# Side-chain replacements in a minibinder against a Rap1a domain protein

The target is a Rap1a immunity protein domain-containing protein from Pectobacteriaceae.

Target sequence: MKRLLLVGLLGMSFSAGAGFYDGNELNQWAESHNRVVLGTATDSDYLNRRQLIGYVAGVFEFGNGYLFCIPSTGNFTVSQVSDVVGKYVMSHPESRSKSALDLSVLALSQAFPCKNKK

Starting binder sequence: DKEDFKELKEFFKESKKELKKLKDNEEEYKEAYKEVFKEMKKFKKKFLEKNSKDKKEYKKFLNNLTPFFVFFYLEYELFLEKQ

Computed backbone of the complex, before any changes:
């Protein structure tokens, strides 16, 4: 049990430079999502797609209204919000060494800025 | 801060253990998962009350949560899709 916990902690620390995940994981997940959409996905692509959606759903739930401002009246789905993040990371290979959280917040704050700075 | 992260780590450890016990009971698993997510929202609220003026510290807090977002959401989605 202690060894399984330590392995889990080591796995969580694998992206420790800028957090647990970076833009390379986000890009991999986003490319898998695109293959699902195109009908060319393998089984691992479905898993990667779910990881993207789970990651972004959590970032949305905990970051919205504070780090970016997705309007409640806009009918935005987690899938649509995930597409914003995926599109950003896929079109910015030069930024993929940054943390997945920083890239997600950057993408979402650019698309959905918070109006008041105070 | 360190106390908040320690409490959060114990919460995730217990939550993971409870969800694994309930894998064979669809209704109890679903309800337990909803409670886990509700408690995560409470941790968010407590952290923001303590650290609302420092976005950098909030991003650090949130960054420690992101592996659990992937794990818990994936477990919930896989559980629902088996129905």
């Amino acid at each position: 049990m202690k060894r399984l916990l330590l392995v889990g902690l080591l796995g969580m620390s694998f992206s420790a430079g800028a957090g647990f995940y970076d833009g390379n994981e986000l890009n991999q997940w986003a490319e898998s999502h695109n293959r699902v959409v195109l009908g060319t996905a393998t089984d691992s692509d479905y898993l990667n797609r779910r990881q993207l959606i789970g990651y972004v759903a959590g970032v949305f739930e905990f970051g919205n209204g504070y780090l970016f401002c997705i309007p409640s009246t806009g009918n935005f789905t987690v899938s649509q919000v995930s597409d914003v993040v995926g599109k950003y990371v896929m079109s910015h290979p030069e930024s993929r060494s940054k943390s997945a959280l920083d890239l997600s917040v950057l993408a979402l704050s650019q698309a959905f800025p918070c109006k008041n700075k105070k | 801060d360190k106390e908040d992260f320690k409490e959060l780590k114990e919460f995730f450890k217990e939550s993971k253990k409870e969800l694994k016990k309930l894998k064979d009971n669809e209704e109890e698993y679903k309800e337990a998962y909803k409670e886990v997510f509700k408690e995560m929202k409470k941790f968010k609220k407590k952290f923001l009350e303590k650290n609302s003026k420092d976005k950098k510290e909030y991003k650090k807090f949130l960054n420690n949560l992101t592996p659990f977002f992937v794990f818990f959401y994936l477990e919930y989605e896989l559980f629902l899709e088996k129905q």

All structures and binding outcomes here are predictions, with no measurements behind them.

## Variant 1

In silico, the affinity of the Phe37Lys + Asn64Phe + Pro67Trp variant declines relative to the baseline, the starting binder. Helix 2 trades an aromatic ring for a charge, while helix 3 gains two rings. Neither design docks reliably, so contacts cannot explain the decline, and the replacements are dropped.

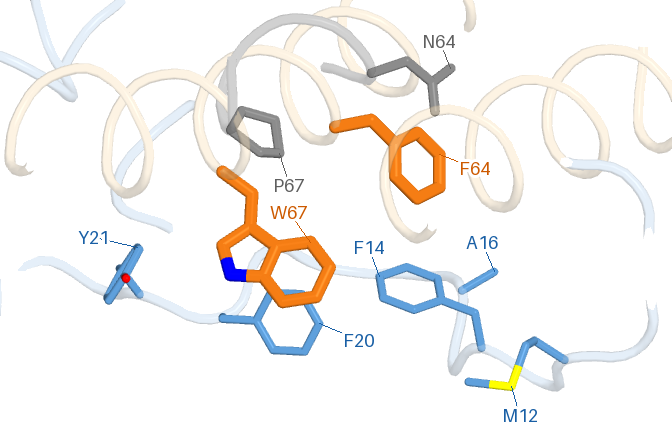
Pro67Trp and Asn64Phe, with old side chains in gray and new in orange, near target Phe14, Phe20 and Tyr21 in blue. In every panel, a dashed line is a polar contact in that particular model; the text goes by what most predictions agree on, which may be fewer bonds.

## Variant 2

The binder bearing Leu65Phe + Leu74Phe is predicted to stick to the target less well than the baseline. Both helix 3 positions stay hydrophobic but grow bulkier, and no definite binding mode emerges. The leucines stay.

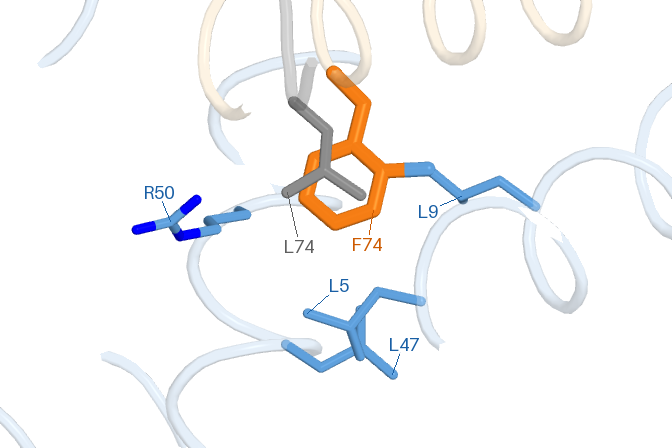
Leu74Phe near target Leu5, Leu9, Leu47 and Arg50.

## Variant 3

One would expect the Leu48Pro + Phe69Leu variant to bind more weakly than the baseline. Proline may disturb helix 2, and helix 3 loses an aromatic face, but with the docking uncertain neither can be singled out. Both are discarded.

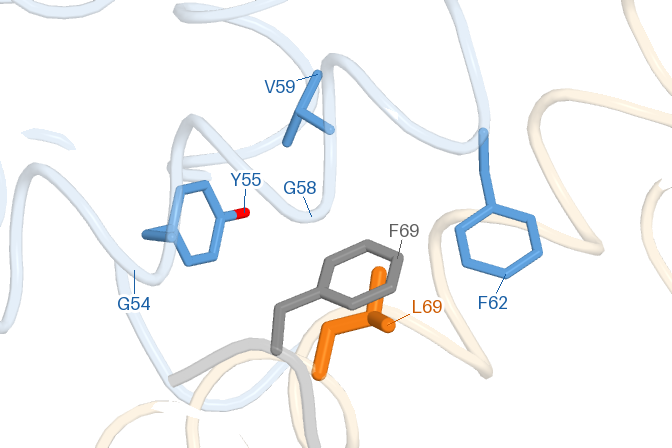
Phe69Leu near target Tyr55, Gly58 and Phe62.

## Variant 4

Of the baseline and the Met40Leu + Pro67Trp variant, the better predicted binder is the baseline, which stands. A branched side chain in helix 2 and a large indole in helix 3 leave the binder's placement unresolved.

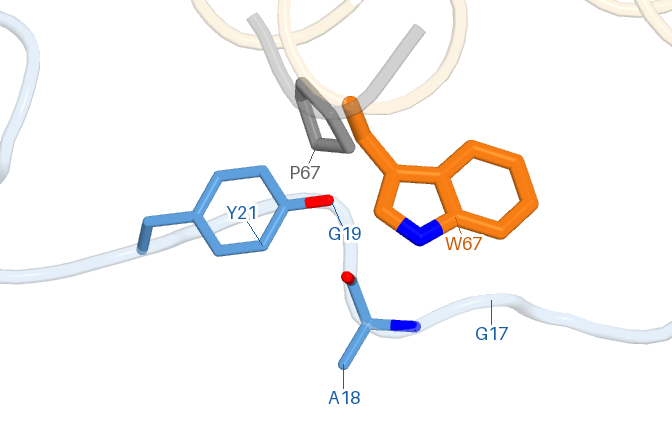
Pro67Trp near target Gly17, Gly19 and Tyr21, with the old binder laid onto the new pose.

## Variant 5

Computed affinity for Lys41Leu + Phe69Tyr + Val70Ile falls below that of the baseline. Helix 2 loses a charge, and helix 3 gains a hydroxyl and a little bulk. There are no dependable contacts to interpret, and nothing is kept.

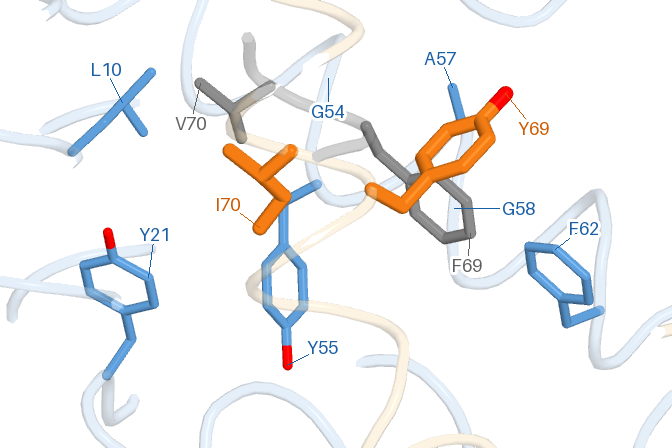
Val70Ile and Phe69Tyr near target Tyr21, Tyr55 and Phe62.

## Variant 6

The binder bearing Ser52Lys + Leu78Phe is modelled to stick about as well as the baseline. Neither the new loop lysine nor the helix 3 phenylalanine holds a lasting contact with the target, which fits the lack of effect. The baseline is unchanged.

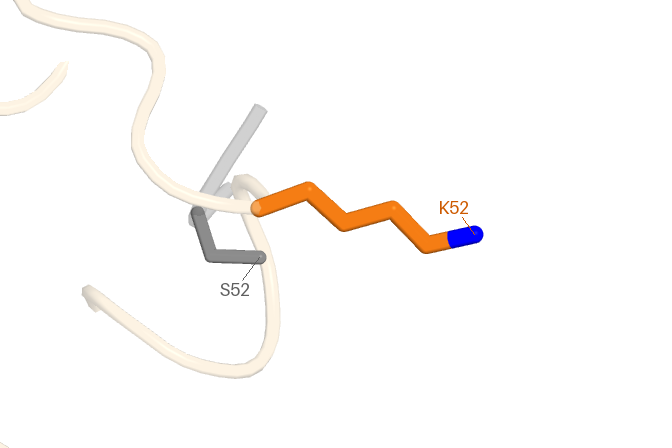
Ser52Lys, with the old binder laid onto the new pose and no target residue close enough to draw.

## Variant 7

Asp54Glu + Asn63His + Leu78Ala is expected to weaken binding relative to the baseline. The loop acid lengthens, while helix 3 gains an imidazole and loses hydrophobic surface. The complex is too uncertain to show why this hurts, and the variant is set aside.

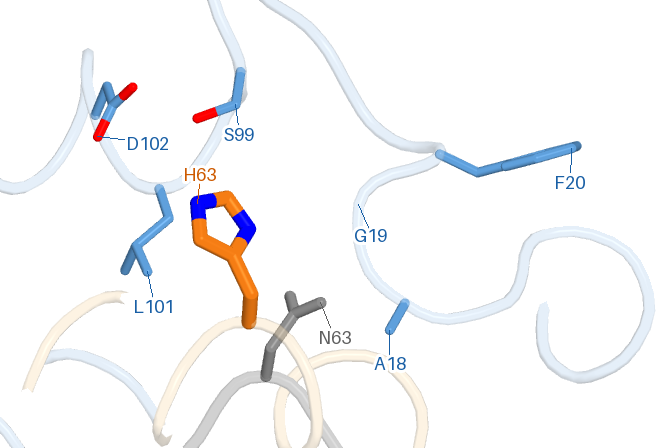
Asn63His near target Phe20, Leu101 and Asp102.

## Variant 8

Between the baseline and Met40Gln + Val70Thr, the prediction favors the baseline, which is retained. Both replacements make hydrophobic positions more polar, in helices 2 and 3 respectively. Losing nonpolar surface might matter, though no trustworthy interface confirms it.

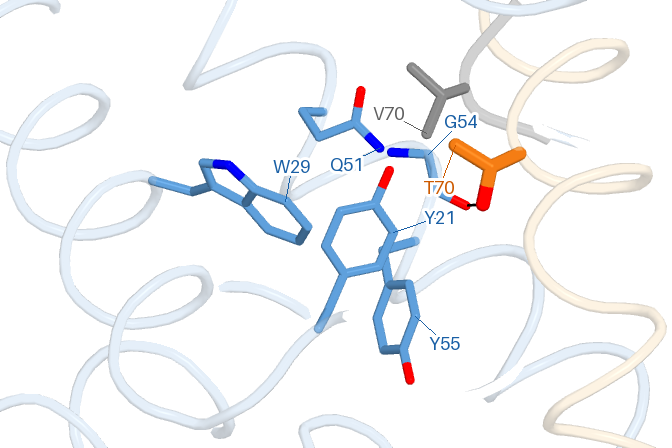
Val70Thr near target Gln51, Gly54 and Tyr55.

## Variant 9

In silico, Phe69Leu + Tyr73Gln lowers affinity relative to the baseline. It strips two aromatic rings, a turn apart, from one face of helix 3. The binder still finds no clear seat on the target, and both rings stay.

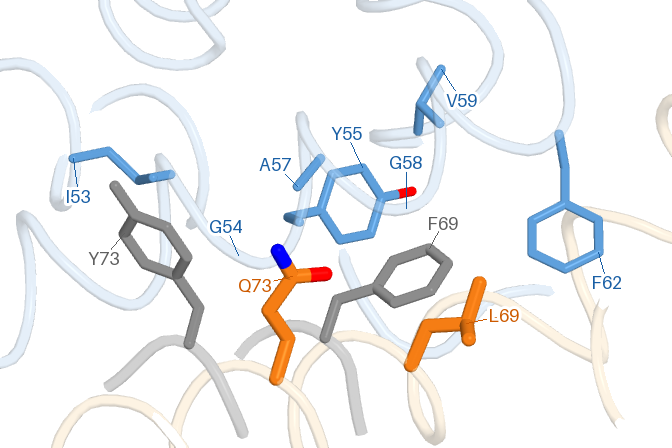
Phe69Leu and Tyr73Gln near target Ile53, Ala57, Gly58 and Phe62.

## Variant 10

The binder bearing Lys41Arg + Pro67Asn is predicted to hold the target about as well as the baseline. Arginine preserves the charge in helix 2, and asparagine puts a short amide in helix 3. Docking remains ambiguous, and the starting binder continues as the baseline.

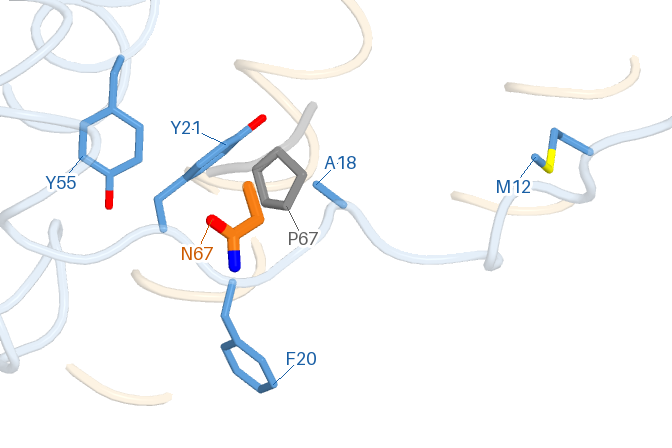
Pro67Asn near target Phe20, Tyr21 and Tyr55.

## Variant 11

One would expect the Asn63Lys + Thr66Val variant to bind far more tightly than the baseline. Helix 3, previously without a reliable placement, now has a defined site. Binder Lys63 lies against target Gly19 and Leu101 and forms a salt bridge with Asp102. Binder Val66 rests on target Tyr55, Gly58 and Val59.

Valine is close to threonine in shape but has a methyl in place of the hydroxyl, which probably suits this shallow, nonpolar patch. Lysine offers both a hydrocarbon stem for packing and a charged tip. Neither replacement is tested alone, so they share the credit, and both enter the new baseline.

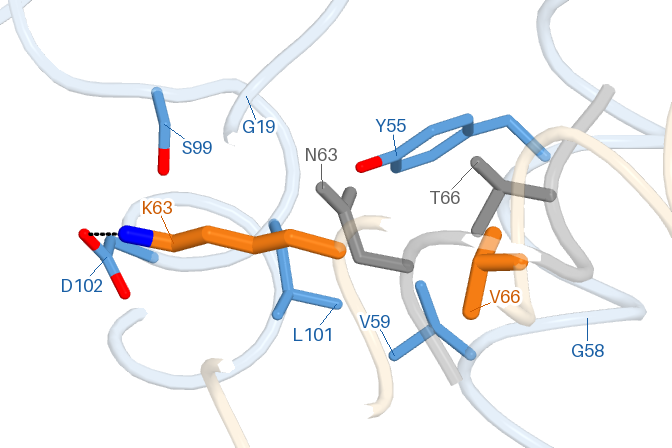
Asn63Lys and Thr66Val near target Tyr55, Gly58, Val59, Leu101 and Asp102.

## Variant 12

Of the baseline and the Lys16Leu + Phe68Tyr variant, the better modelled binder is the baseline, by a wide margin. In helix 1, Leu16 reaches target Leu10, where the lysine had no stable partner. In helix 3, Tyr68 meets target Phe14, as the phenylalanine did. The binder shifts, bringing its Tyr73 onto target Ile53. These added contacts do not explain the large loss, and neither replacement is kept.

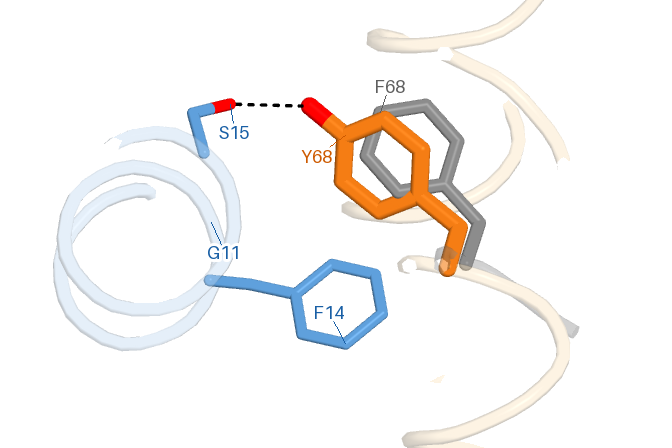
Phe68Tyr near target Gly11, Phe14 and Ser15.

## Variant 13

Computed affinity for Lys44Met + Ser52Leu declines relative to the baseline. In helix 2, methionine still touches target Phe62 but cannot make the lysine's hydrogen bond to the backbone of target Glu61. In the loop, the backbone hydrogen bond from position 52 to target Tyr66 disappears. The binder moves, and its Phe12 leaves target Phe14. The lost polar links plausibly help position it, and the baseline keeps them.

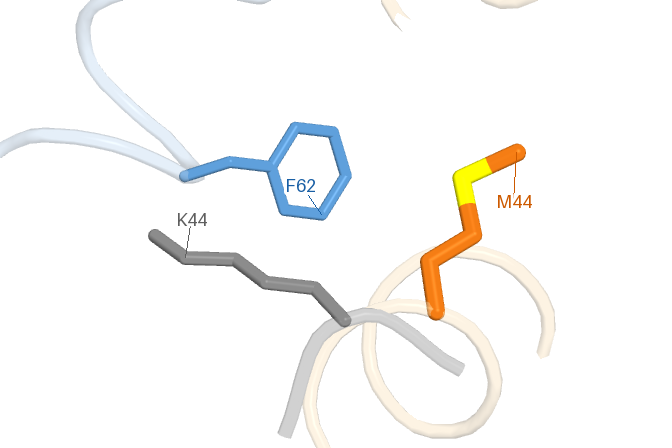
Lys44Met near target Phe62, with the old binder laid onto the new pose.

## Variant 14

The binder bearing Lys55Ser + Glu81Gln is predicted to stick far worse than the baseline. At one end of helix 3, Lys55 lies across target Tyr66 and Leu67, whereas the short serine only grazes Leu67. At the other, Glu81 forms a salt bridge with target Arg50, which neutral glutamine merely brushes.

The binder also repositions, its Phe12 and Phe68 losing target Phe14 and its Met40 losing target Phe62. Loosening both ends of the helix at once may account for the size of the drop. The variant is discarded.

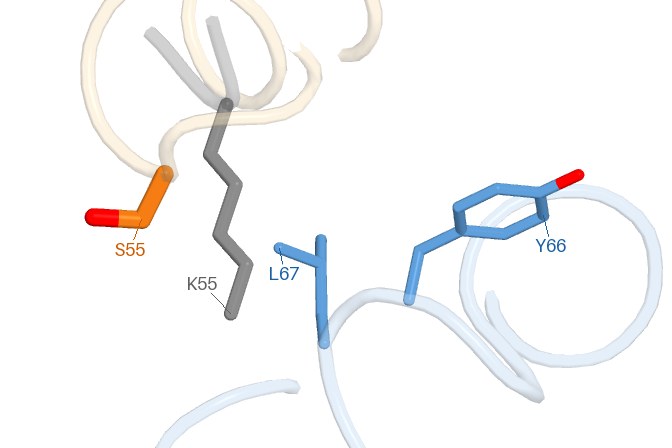
Lys55Ser near target Tyr66 and Leu67.

## Variant 15

One would expect Val70Gln + Glu77Gln to give tighter binding than the baseline. In helix 3, Val70 contacts only target Tyr55. The longer glutamine keeps that contact, adds target Gly54, and hydrogen bonds to both the backbone and side chain of target Gln51. Binder position 77 gives up a marginal contact with target Arg50.

As the binder resettles, its Pro67, Phe69 and Leu78 pick up target Tyr21, Glu61 and Arg50, respectively. Its Phe12 and Phe68 leave target Phe14, and its Met40 leaves target Phe62. Those same losses occur in variant 14, so they alone seem unlikely to decide the outcome. The new hydrogen bonds are a plausible source of the gain, although Val70Gln is not isolated. Both replacements join the baseline.

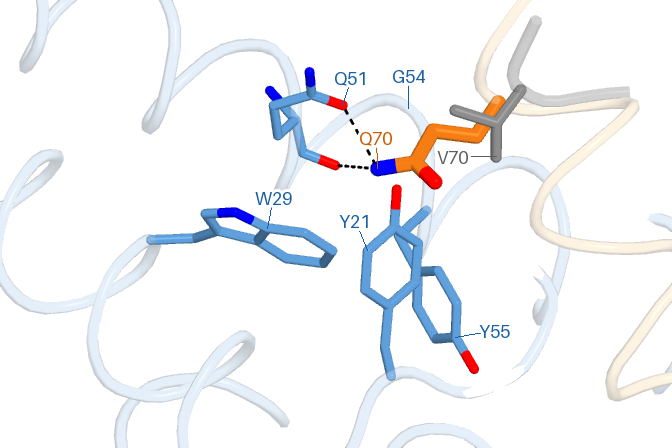
Val70Gln near target Gln51, Gly54 and Tyr55.

## Variant 16

Between the baseline and Lys41Leu + Tyr58Leu, the stronger predicted binder is the baseline. In helix 2, position 41 exchanges a salt bridge with target Glu61 for nonpolar contact with Phe62. In helix 3, Leu58 retains target Tyr66 and Leu67 but loses the tyrosine's packing against target Phe62 and its hydrogen bond to that residue's backbone.

The binder shifts, separating its Lys55, Pro67 and Phe69 from target Tyr66, Tyr21 and Glu61, respectively. Hydrophobic contact appears a poor substitute for the polar links here, and neither leucine is adopted.

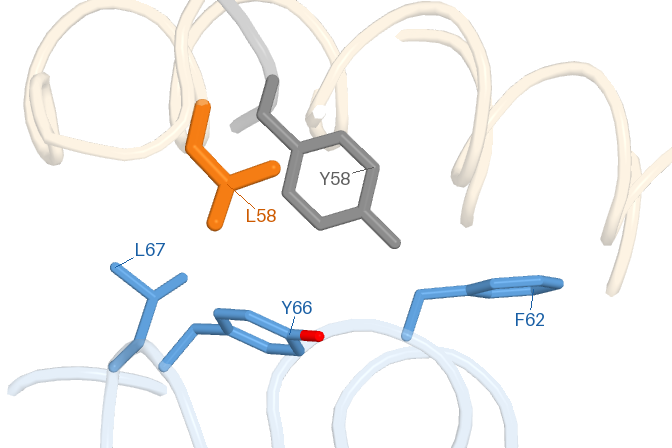
Tyr58Leu near target Phe62, Tyr66 and Leu67.

## Variant 17

In silico, the affinity of Asp1Pro + Pro67Gln + Phe69Tyr improves over the baseline. Position 1 has no persistent target contact in either form. In helix 3, Gln67 keeps the proline's contacts with target Tyr21 and Tyr55, trades Gly19 for Phe20, and adds a hydrogen bond to the Tyr21 backbone. Binder Tyr69 still covers target Ala57, Gly58 and Phe62 but no longer Glu61.

Binder Lys63 and Asn64 now reach target Phe20, while Lys63 loses its salt bridge to target Asp102, suggesting that this pair is dispensable. Glutamine may help through its hydrogen bond and by suiting a helix better than proline, but the three effects cannot be separated. All are carried forward.

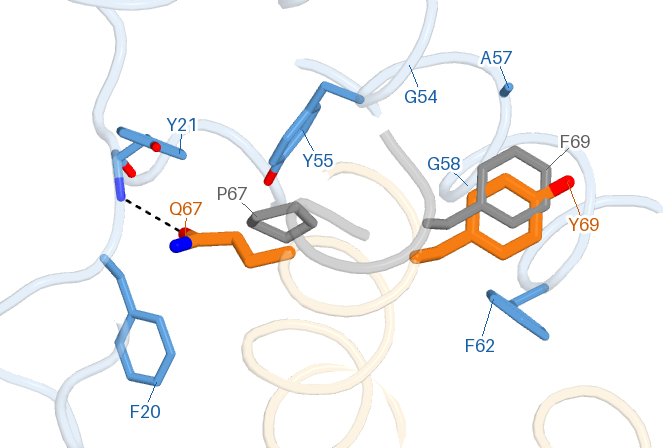
Phe69Tyr and Pro67Gln near target Phe20, Tyr21, Tyr55 and Phe62.

## Variant 18

The binder bearing Lys9Arg + Glu81Asp is modelled to stick about as well as the baseline. Position 9, in helix 1, has no regular target partner either way. In helix 3, the shorter Asp81 preserves the salt bridge with target Arg50, suggesting that charge matters more there than length. Neither replacement is taken up.

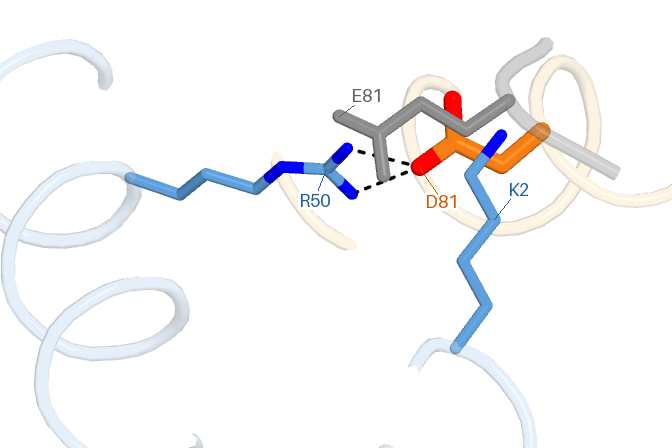
Glu81Asp near target Lys2 and Arg50.

## What this target wants from a binder

The best design is variant 17, predicted to bind far better than the start through a confidently modelled interface. It carries Asp1Pro + Asn63Lys + Thr66Val + Pro67Gln + Phe69Tyr + Val70Gln + Glu77Gln.

Final binder sequence: PKEDFKELKEFFKESKKELKKLKDNEEEYKEAYKEVFKEMKKFKKKFLEKNSKDKKEYKKFLKNLVQFYQFFYLEYQLFLEKQ

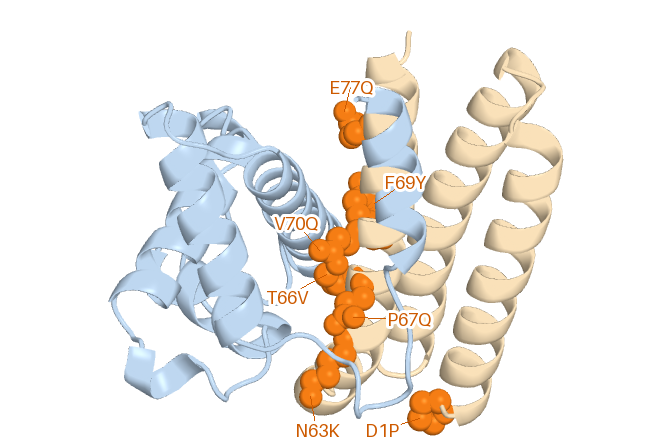
The final complex, with the target pale blue, the binder pale orange, and side chains that differ from the start as orange spheres.

The predictions favor an interface built mainly on binder helix 3. At its center, a compact nonpolar residue at 66 fits against target Tyr55, Gly58 and Val59, and aromatics at 69 and 73 cover the small target residues Gly54, Ala57 and Gly58. Beside them, glutamines at 67 and 70 hydrogen bond to target Tyr21 and Gln51, and a long lysine at 63 spans target Phe20 and Leu101.

Around this center, the predictions favor an acid at binder 81 for target Arg50, a long side chain at 55 for target Tyr66 and Leu67, and hydrogen bond donors at 44 and 58 for the target backbone at Glu61 and Phe62. Binder Lys59 pairs with target Asp102. Variants that trade away the outer polar links for hydrophobic or uncharged side chains are predicted to bind more weakly, and added aromatic bulk brings no reliable gain, so both moves are best avoided.